Interviewer: The starting design is a 92-residue minibinder against the SKP1-like protein of Turnera subulata.

The target sequence is: MSTSSEKMITLLSSDGEEFVVEEAVAFQSQTIKHMIEDGCADQSIPLPNVPGRTLSKVVEYCKKHTSSDENKEPELMAWDVEFTKVDQDTLFDVLLASNFLDIKNLLDLVCQTVAVMIKEIHKTFHIKNDYTAEEEVRRENQWAFE

The starting binder is: NFDDFISLYKLSDKMEIDEKKDEDGDEKERAKFYDENGKIIGIINAYKDNDRVEIRYVDDGDVFDEDDPDYRIDFFLPSKVFSKILLLLQQQ

The two are predicted to dock like this:
């Protein structure tokens, strides 16, 4: 919390959970920022496509990235790494929410995390296949033309 | 869903991306997935106008025909997000 009274924004998840955050935290989302600037924040801001468990993760990210000095980049990067250590379903839900809410830094982080995960899955699978293909090539001494 | 994308990428040896316009002029980004023998095993289409992504598998024994629709699984992922992930996957 800040040392002064700050404007608070109430976010309402698709399943009815309320999240009260500082305006600066809400401004991490360009979608929410535009709704506030249009005068839609006198009451709760409904987010019909974001369940509460997903919104909790999104708010956690936005709070950390509002309160942190960008000059402490190594510490923030380590926090981001730990933040993305979640199950795949949660990671995908946050991906979709960050796109809907237009939170560019979070979307970039989660897309990067997903791409790394997919590459590791592919690499692991092909290491196993390479053992099998290598063994067959040595045994049969065949050349692929395709 | 997202698991279908992971599975297709996992099984592939090579992925190629191009952009096409269909007969109606709608733009799409297409990722073609090939096995180690150069046979197409699947395609993912990301349509820019309706923000949809669809996956088309090519089963063993099927002849791939870009104009012949197979049963497809709609992959609910915004096209812009899919394009970002594809770009990241092409980096070594």
């Amino acid at each position: 919390m800040s040392t002064s009274s700050e404007k608070m924004i109430t976010l309402l998840s698709s399943d009815g959970e309320e999240f009260v955050v500082e305006e600066a935290v809400a401004f991490q989302s360009q979608t929410i920022k535009h709704m506030i600037e249009d005068g839609c924040a006198d009451q709760s801001i409904p987010l019909p496509n974001v369940p509460g468990r997903t919104l909790s993760k999104v708010v956690e990210y936005c709070k950390k990235h509002t309160s942190s000095d960008e000059n402490k980049e190594p510490e923030l990067m380590a926090w981001d790494v730990e933040f993305t250590k979640v199950d795949q379903d949660t990671l995908f839900d946050v991906l979709l929410a960050s796109n809907f809410l237009d939170i560019k830094n979070l979307l970039d982080l989660v897309c990067q995390t997903v791409a790394v995960m997919i590459k590791e899955i592919h690499k692991t699978f092909h290491i196993k296949n390479d053992y099998t293909a290598e063994e067959e090539v040595r045994r049969e001494n065949q050349w692929a033309f395709e | 869903n997202f698991d279908d994308f992971i599975s297709l990428y996992k099984l592939s040896d090579k992925m190629e991306i191009d952009e096409k316009k269909d007969e109606d002029g709608d733009e799409k980004e297409r990722a073609k997935f090939y096995d180690e023998n150069g046979k197409i095993i699947g395609i993912i289409n990301a349509y820019k106008d309706n923000d949809r992504v669809e996956i088309r598998y090519v089963d063993d024994g099927d002849v791939f025909d870009e104009d012949d629709p197979d049963y497809r699984i709609d992959f609910f992922l915004p096209s812009k997000v899919f394009s970002k992930i594809l770009l990241l996957l092409q980096q070594q």

How does it sit?

Designer: Every structure and binding outcome here is a computed prediction, with nothing measured in an experiment. Two binder helices lie against a helical face of the target. In the first, F2, F5, I6 and Y9 gather around target I118, while K10 and L11 meet target F125. Just beyond, the S12 backbone hydrogen-bonds to target H122 and H126.

Binder loop residues L77 and P78 cover target F92, L96 and N99. In the second helix, V81, I85, L88 and L89 span the target from L95 to K119, and K84 forms a salt bridge with target D108. This is our working design, and all swaps are in the binder.

Interviewer: How is predicted binding affected by K10R/L88T?

Designer: Very negatively. The candidate has no reliable placement on the target. L88 normally rests against target C111, Q112 and A115, and threonine is shorter, more polar and less suited to a helix. That could explain the loss, though K10R may contribute.

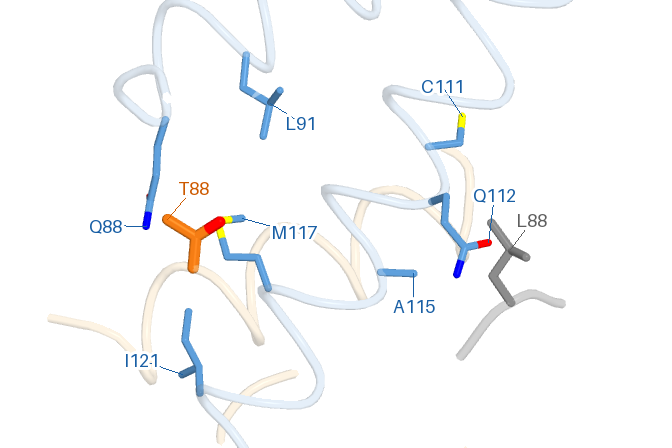
L88T overlaid on the earlier pose, with the old side chain gray, the new one orange, and target residues including C111, Q112 and A115 blue. In every panel, a dashed line is a polar contact in that particular model; some don't hold up in repeat predictions, and the text doesn't count them.

Interviewer: Relative to the working design, is Y9I/P78L a tighter or looser binder?

Designer: Much looser, by prediction, and its position becomes uncertain. The swaps remove an aromatic ring from beside target I118 and H122 and a rigid proline from beside target L96 and N99. Both replacements are hydrophobic, so shape may matter at one or both sites.

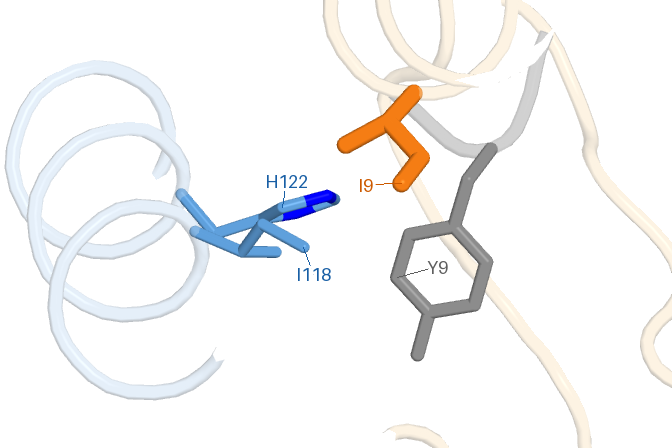
Y9I beside target I118 and H122.

Interviewer: Does L11M improve predicted binding?

Designer: No, it makes it worse. Leucine sits against target F125, whereas the more flexible methionine only grazes it. A new contact between binder I85 and target V114 apparently fails to compensate.

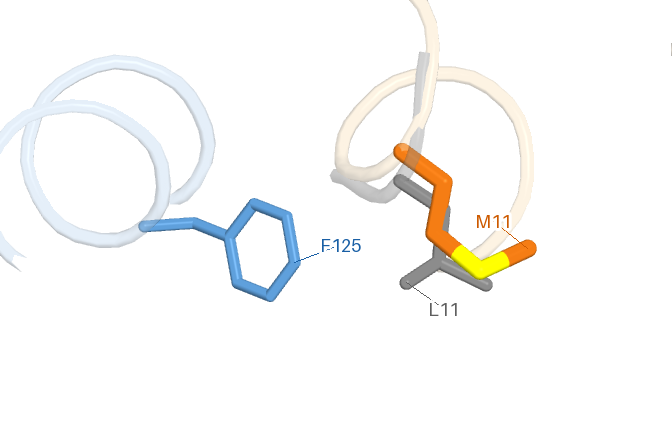
L11M beside target F125.

Interviewer: How would you describe the impact of L11Q/P78V?

Designer: Negative, according to the prediction. Glutamine only brushes target F125 and H126, and valine loses target L96 while scarcely reaching N99. Either loosened patch could be responsible.

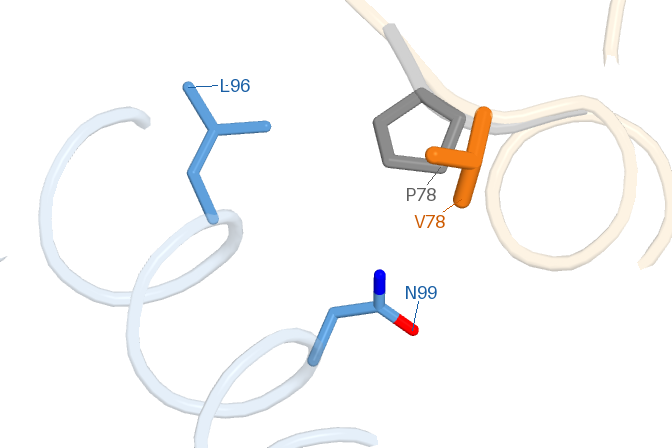
P78V beside target L96 and N99.

Interviewer: How is binding affected by Y9R/K10Q?

Designer: It is predicted to fall sharply, and no dependable bound arrangement emerges. Arginine puts a charge where tyrosine lies against the target's hydrophobic I118, a plausible cost. Its effect can't be separated from that of replacing the lysine beside target I121 and F125.

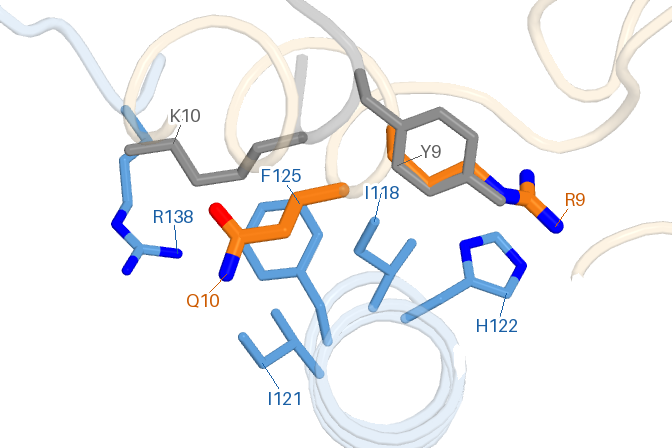
Y9R/K10Q with target I118, I121, H122 and F125.

Interviewer: Is D26E/V81A tighter or looser than the working design?

Designer: Neither; predicted affinity is about the same, so the swaps aren't kept. Position 26 makes no lasting target contact with either side chain. Alanine at 81 keeps target L95 but gives up N99. Elsewhere, binder F5 leaves target I118 and binder L88 leaves target C111, while binder D3 hydrogen-bonds to target Q88 and binder I85 reaches target V114. These shifts may cancel out.

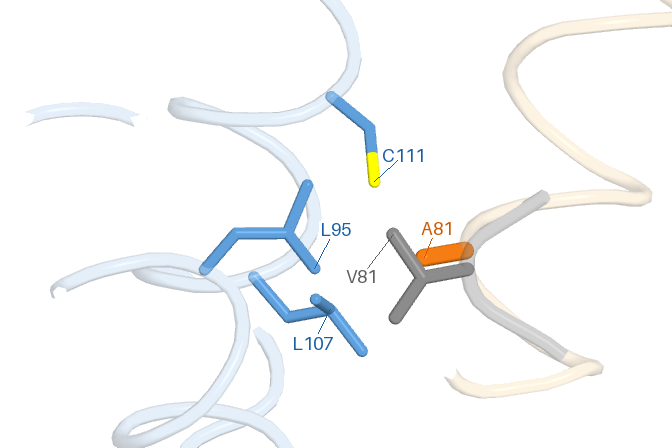
V81A near target L95, L107 and C111, with the old binder overlaid on the new pose.

Interviewer: Does S12H/K80R improve binding?

Designer: Yes, in the prediction, and this candidate becomes the working design. Histidine retains the backbone hydrogen bonds to target H122 and H126 and also settles against H122. Where lysine has no steady partner, arginine's broad, donor-rich tip is suited to the hydrogen bond it now makes with target N99. Either swap, or both, could supply the gain.

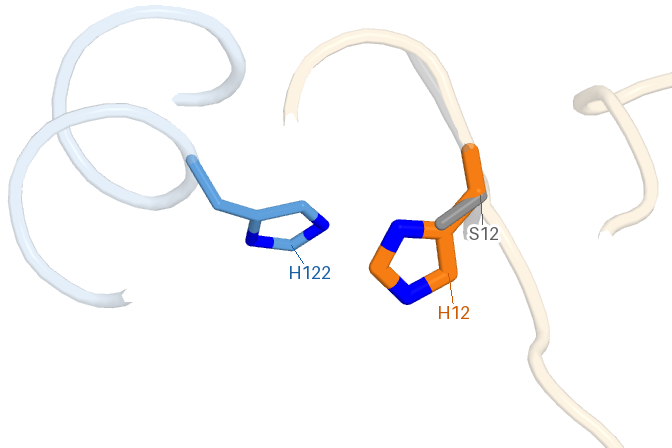
S12H beside target H122.

Interviewer: What impact does K10A have?

Designer: Most likely a negligible one on modelled binding, so K10 stays. Alanine loses target I121 but keeps F125 and the backbone hydrogen bond to H126, suggesting that lysine's charge is dispensable. The bond from binder R80 to target N99 also disappears, without evident cost.

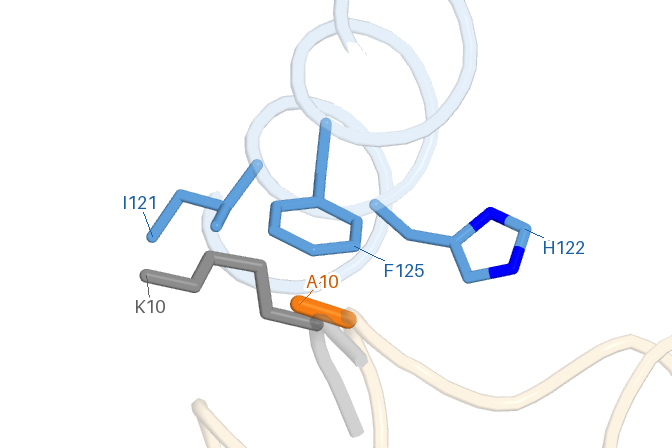
K10A with target I121, H122 and F125.

Interviewer: How is predicted binding affected by L11R?

Designer: Positively, and the swap joins S12H/K80R in the working design. Like leucine, arginine lies against target F125, and a positive charge can interact favorably with an aromatic ring, though that explanation is an inference. Binder F2 also gains target Q88 and binder I85 gains target V114, while binder K10 leaves target I121.

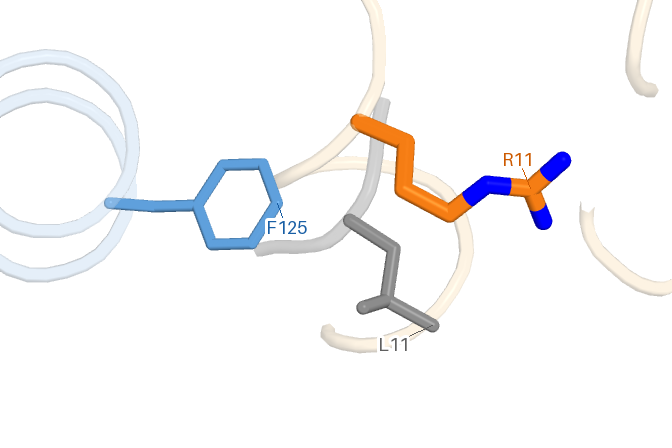
L11R beside target F125.

Interviewer: Does K10N make that design tighter or looser?

Designer: Looser, as modelled. Asparagine preserves the contacts with target F125 and H126, but nearby binder H12 loses its packing against target H122 and its backbone bonds to target H122 and H126. Asparagine favors helices less than lysine or alanine does, so it may disturb the end of this one.

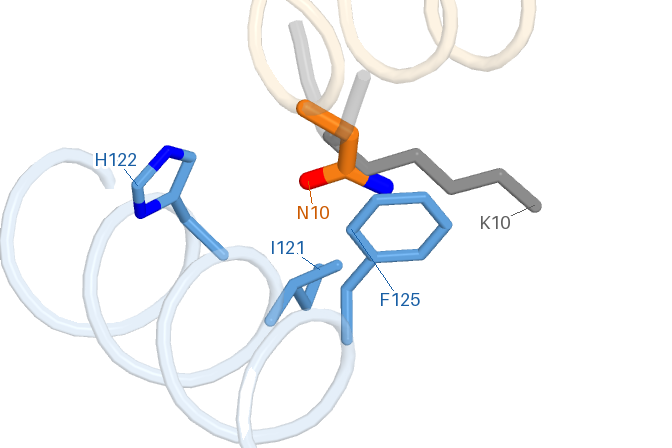
K10N with target I121, H122 and F125.

Interviewer: Does F5Y/Y9F improve binding?

Designer: No, predicted binding is far worse, and the candidate can't be placed with confidence. Both original rings touch target I118, with Y9 also meeting target H122. Adding a hydroxyl at 5 might bury a polar group, and removing one at 9 might also hurt, but neither change is isolated.

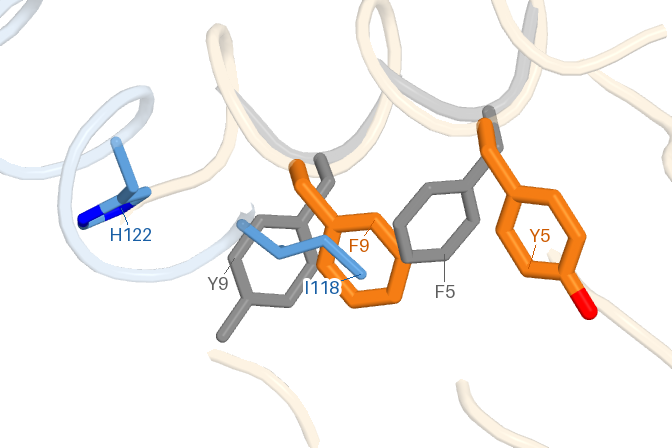
F5Y/Y9F overlaid on the earlier pose, beside target I118 and H122.

Interviewer: How would you describe the impact of R80Y?

Designer: Strongly negative, by prediction. Tyrosine trades the hydrogen bond to target N99 for contact with target L107. Despite some added contacts elsewhere, binder F2 comes away from target Q88, M117 and I118, suggesting that the ring shifts how the whole binder sits.

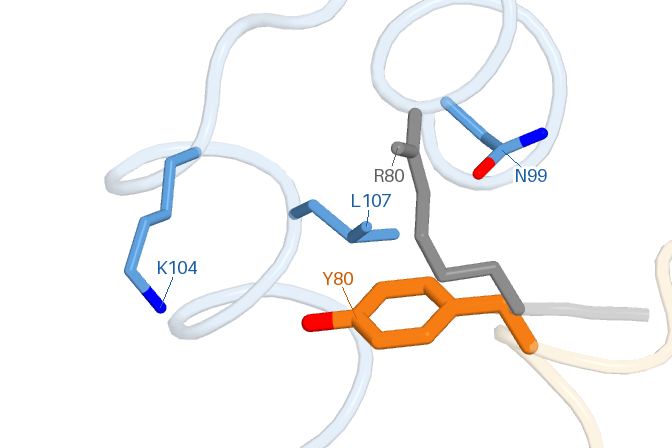
R80Y with target N99, K104 and L107.

Interviewer: What does K10Q/V81Q do to binding?

Designer: Computed binding drops steeply, with no convincing bound position. Valine fits against target L95 and N99, and a longer, polar glutamine may be hard to accommodate where small alanine seems tolerated. K10Q, beside target F125, could share the blame, since both candidates carrying it fare badly.

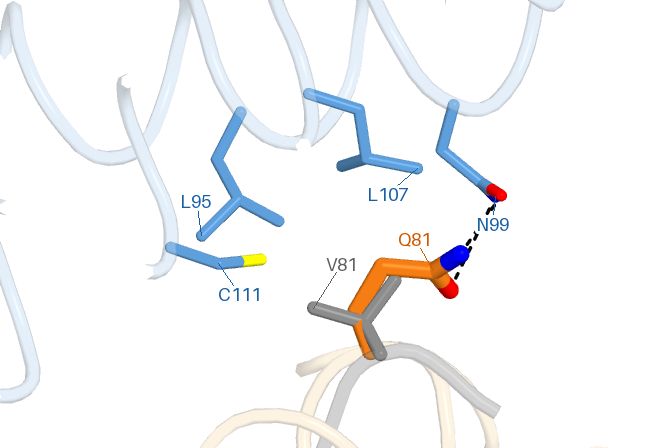
V81Q with target L95, N99, L107 and C111.

Interviewer: Is F76Y tighter or looser than the working design?

Designer: It is expected to be far looser. In the working design, this loop phenylalanine nestles against target F92 and L96, whereas tyrosine holds no stable contact. The added hydroxyl probably suits that oily patch poorly.

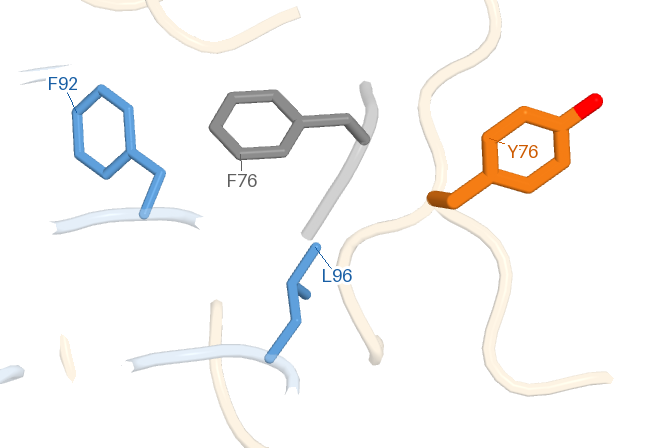
F76Y beside target F92 and L96.

Interviewer: Does R80E improve predicted binding?

Designer: No, it makes it much worse. Glutamate loses the hydrogen bond to target N99 and finds no other steady partner, while binder K84 slips off target L107. Shorter reach and reversed charge are both plausible causes.

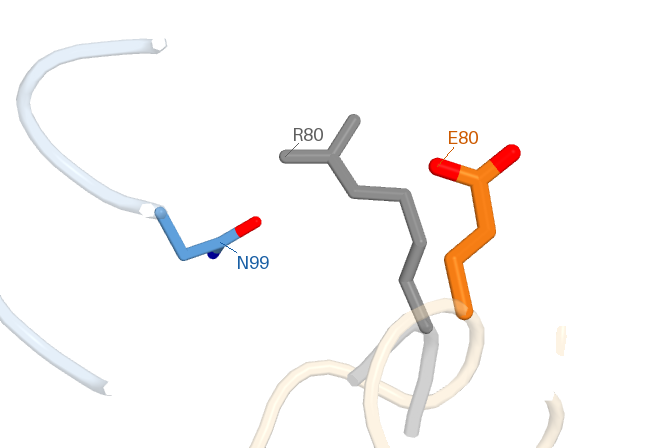
R80E beside target N99.

Interviewer: And the impact of R80H?

Designer: Negative, in the prediction. Histidine still hydrogen-bonds to target N99, so that bond alone doesn't explain arginine's advantage. Among other shifts, binder F76 loses target F92, and binder F2 trades target Q88 and M117 for V114. Arginine's shape and charge may together help seat the binder.

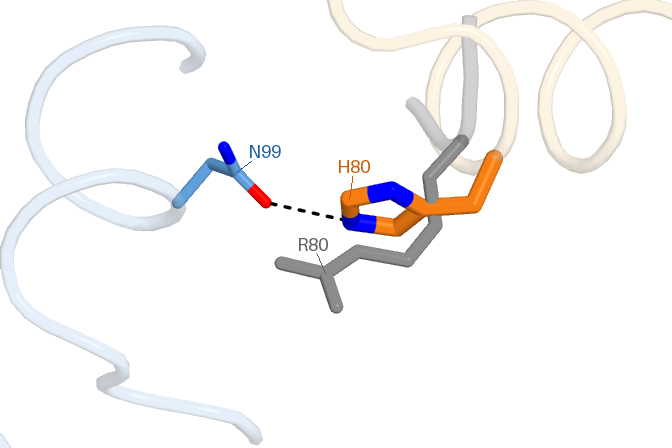
R80H beside target N99.

Interviewer: Which design comes out best overall?

Designer: The one carrying S12H/K80R and L11R. It is predicted to bind far better than the start, with a confidently modelled interface.

Its sequence is: NFDDFISLYKRHDKMEIDEKKDEDGDEKERAKFYDENGKIIGIINAYKDNDRVEIRYVDDGDVFDEDDPDYRIDFFLPSRVFSKILLLLQQQ

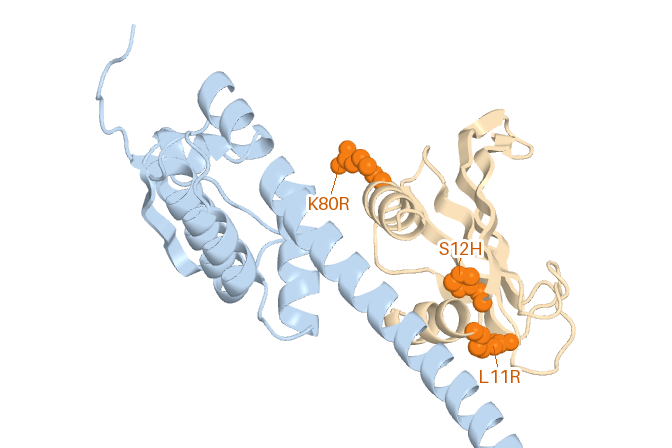
The final complex, with the target pale blue, the binder pale orange, and the L11R/S12H/K80R side chains as orange spheres.

Interviewer: What does this target want from a binder?

Designer: The predictions favor a closely fitted hydrophobic center. Binder F2, F5, I6 and Y9 surround target I118, and binder F76 covers target F92 and L96. The aliphatic V81, I85, L88 and L89 follow the target surface through L95, C111 and A115, with binder K84 pairing with target D108.

Around that center, they favor arginine at 11 against target F125, and histidine at 12 against target H122 together with arginine at 80 near target N99, although histidine's own share is unknown. Position 10 accepts lysine or alanine better than asparagine.

They argue against a hydroxyl on F76, methionine at 11, and tyrosine, glutamate or histidine at 80. Altering the rings at 5 and 9, replacing P78, or putting polar side chains at 81 and 88 also looks risky, though that evidence comes only from paired swaps.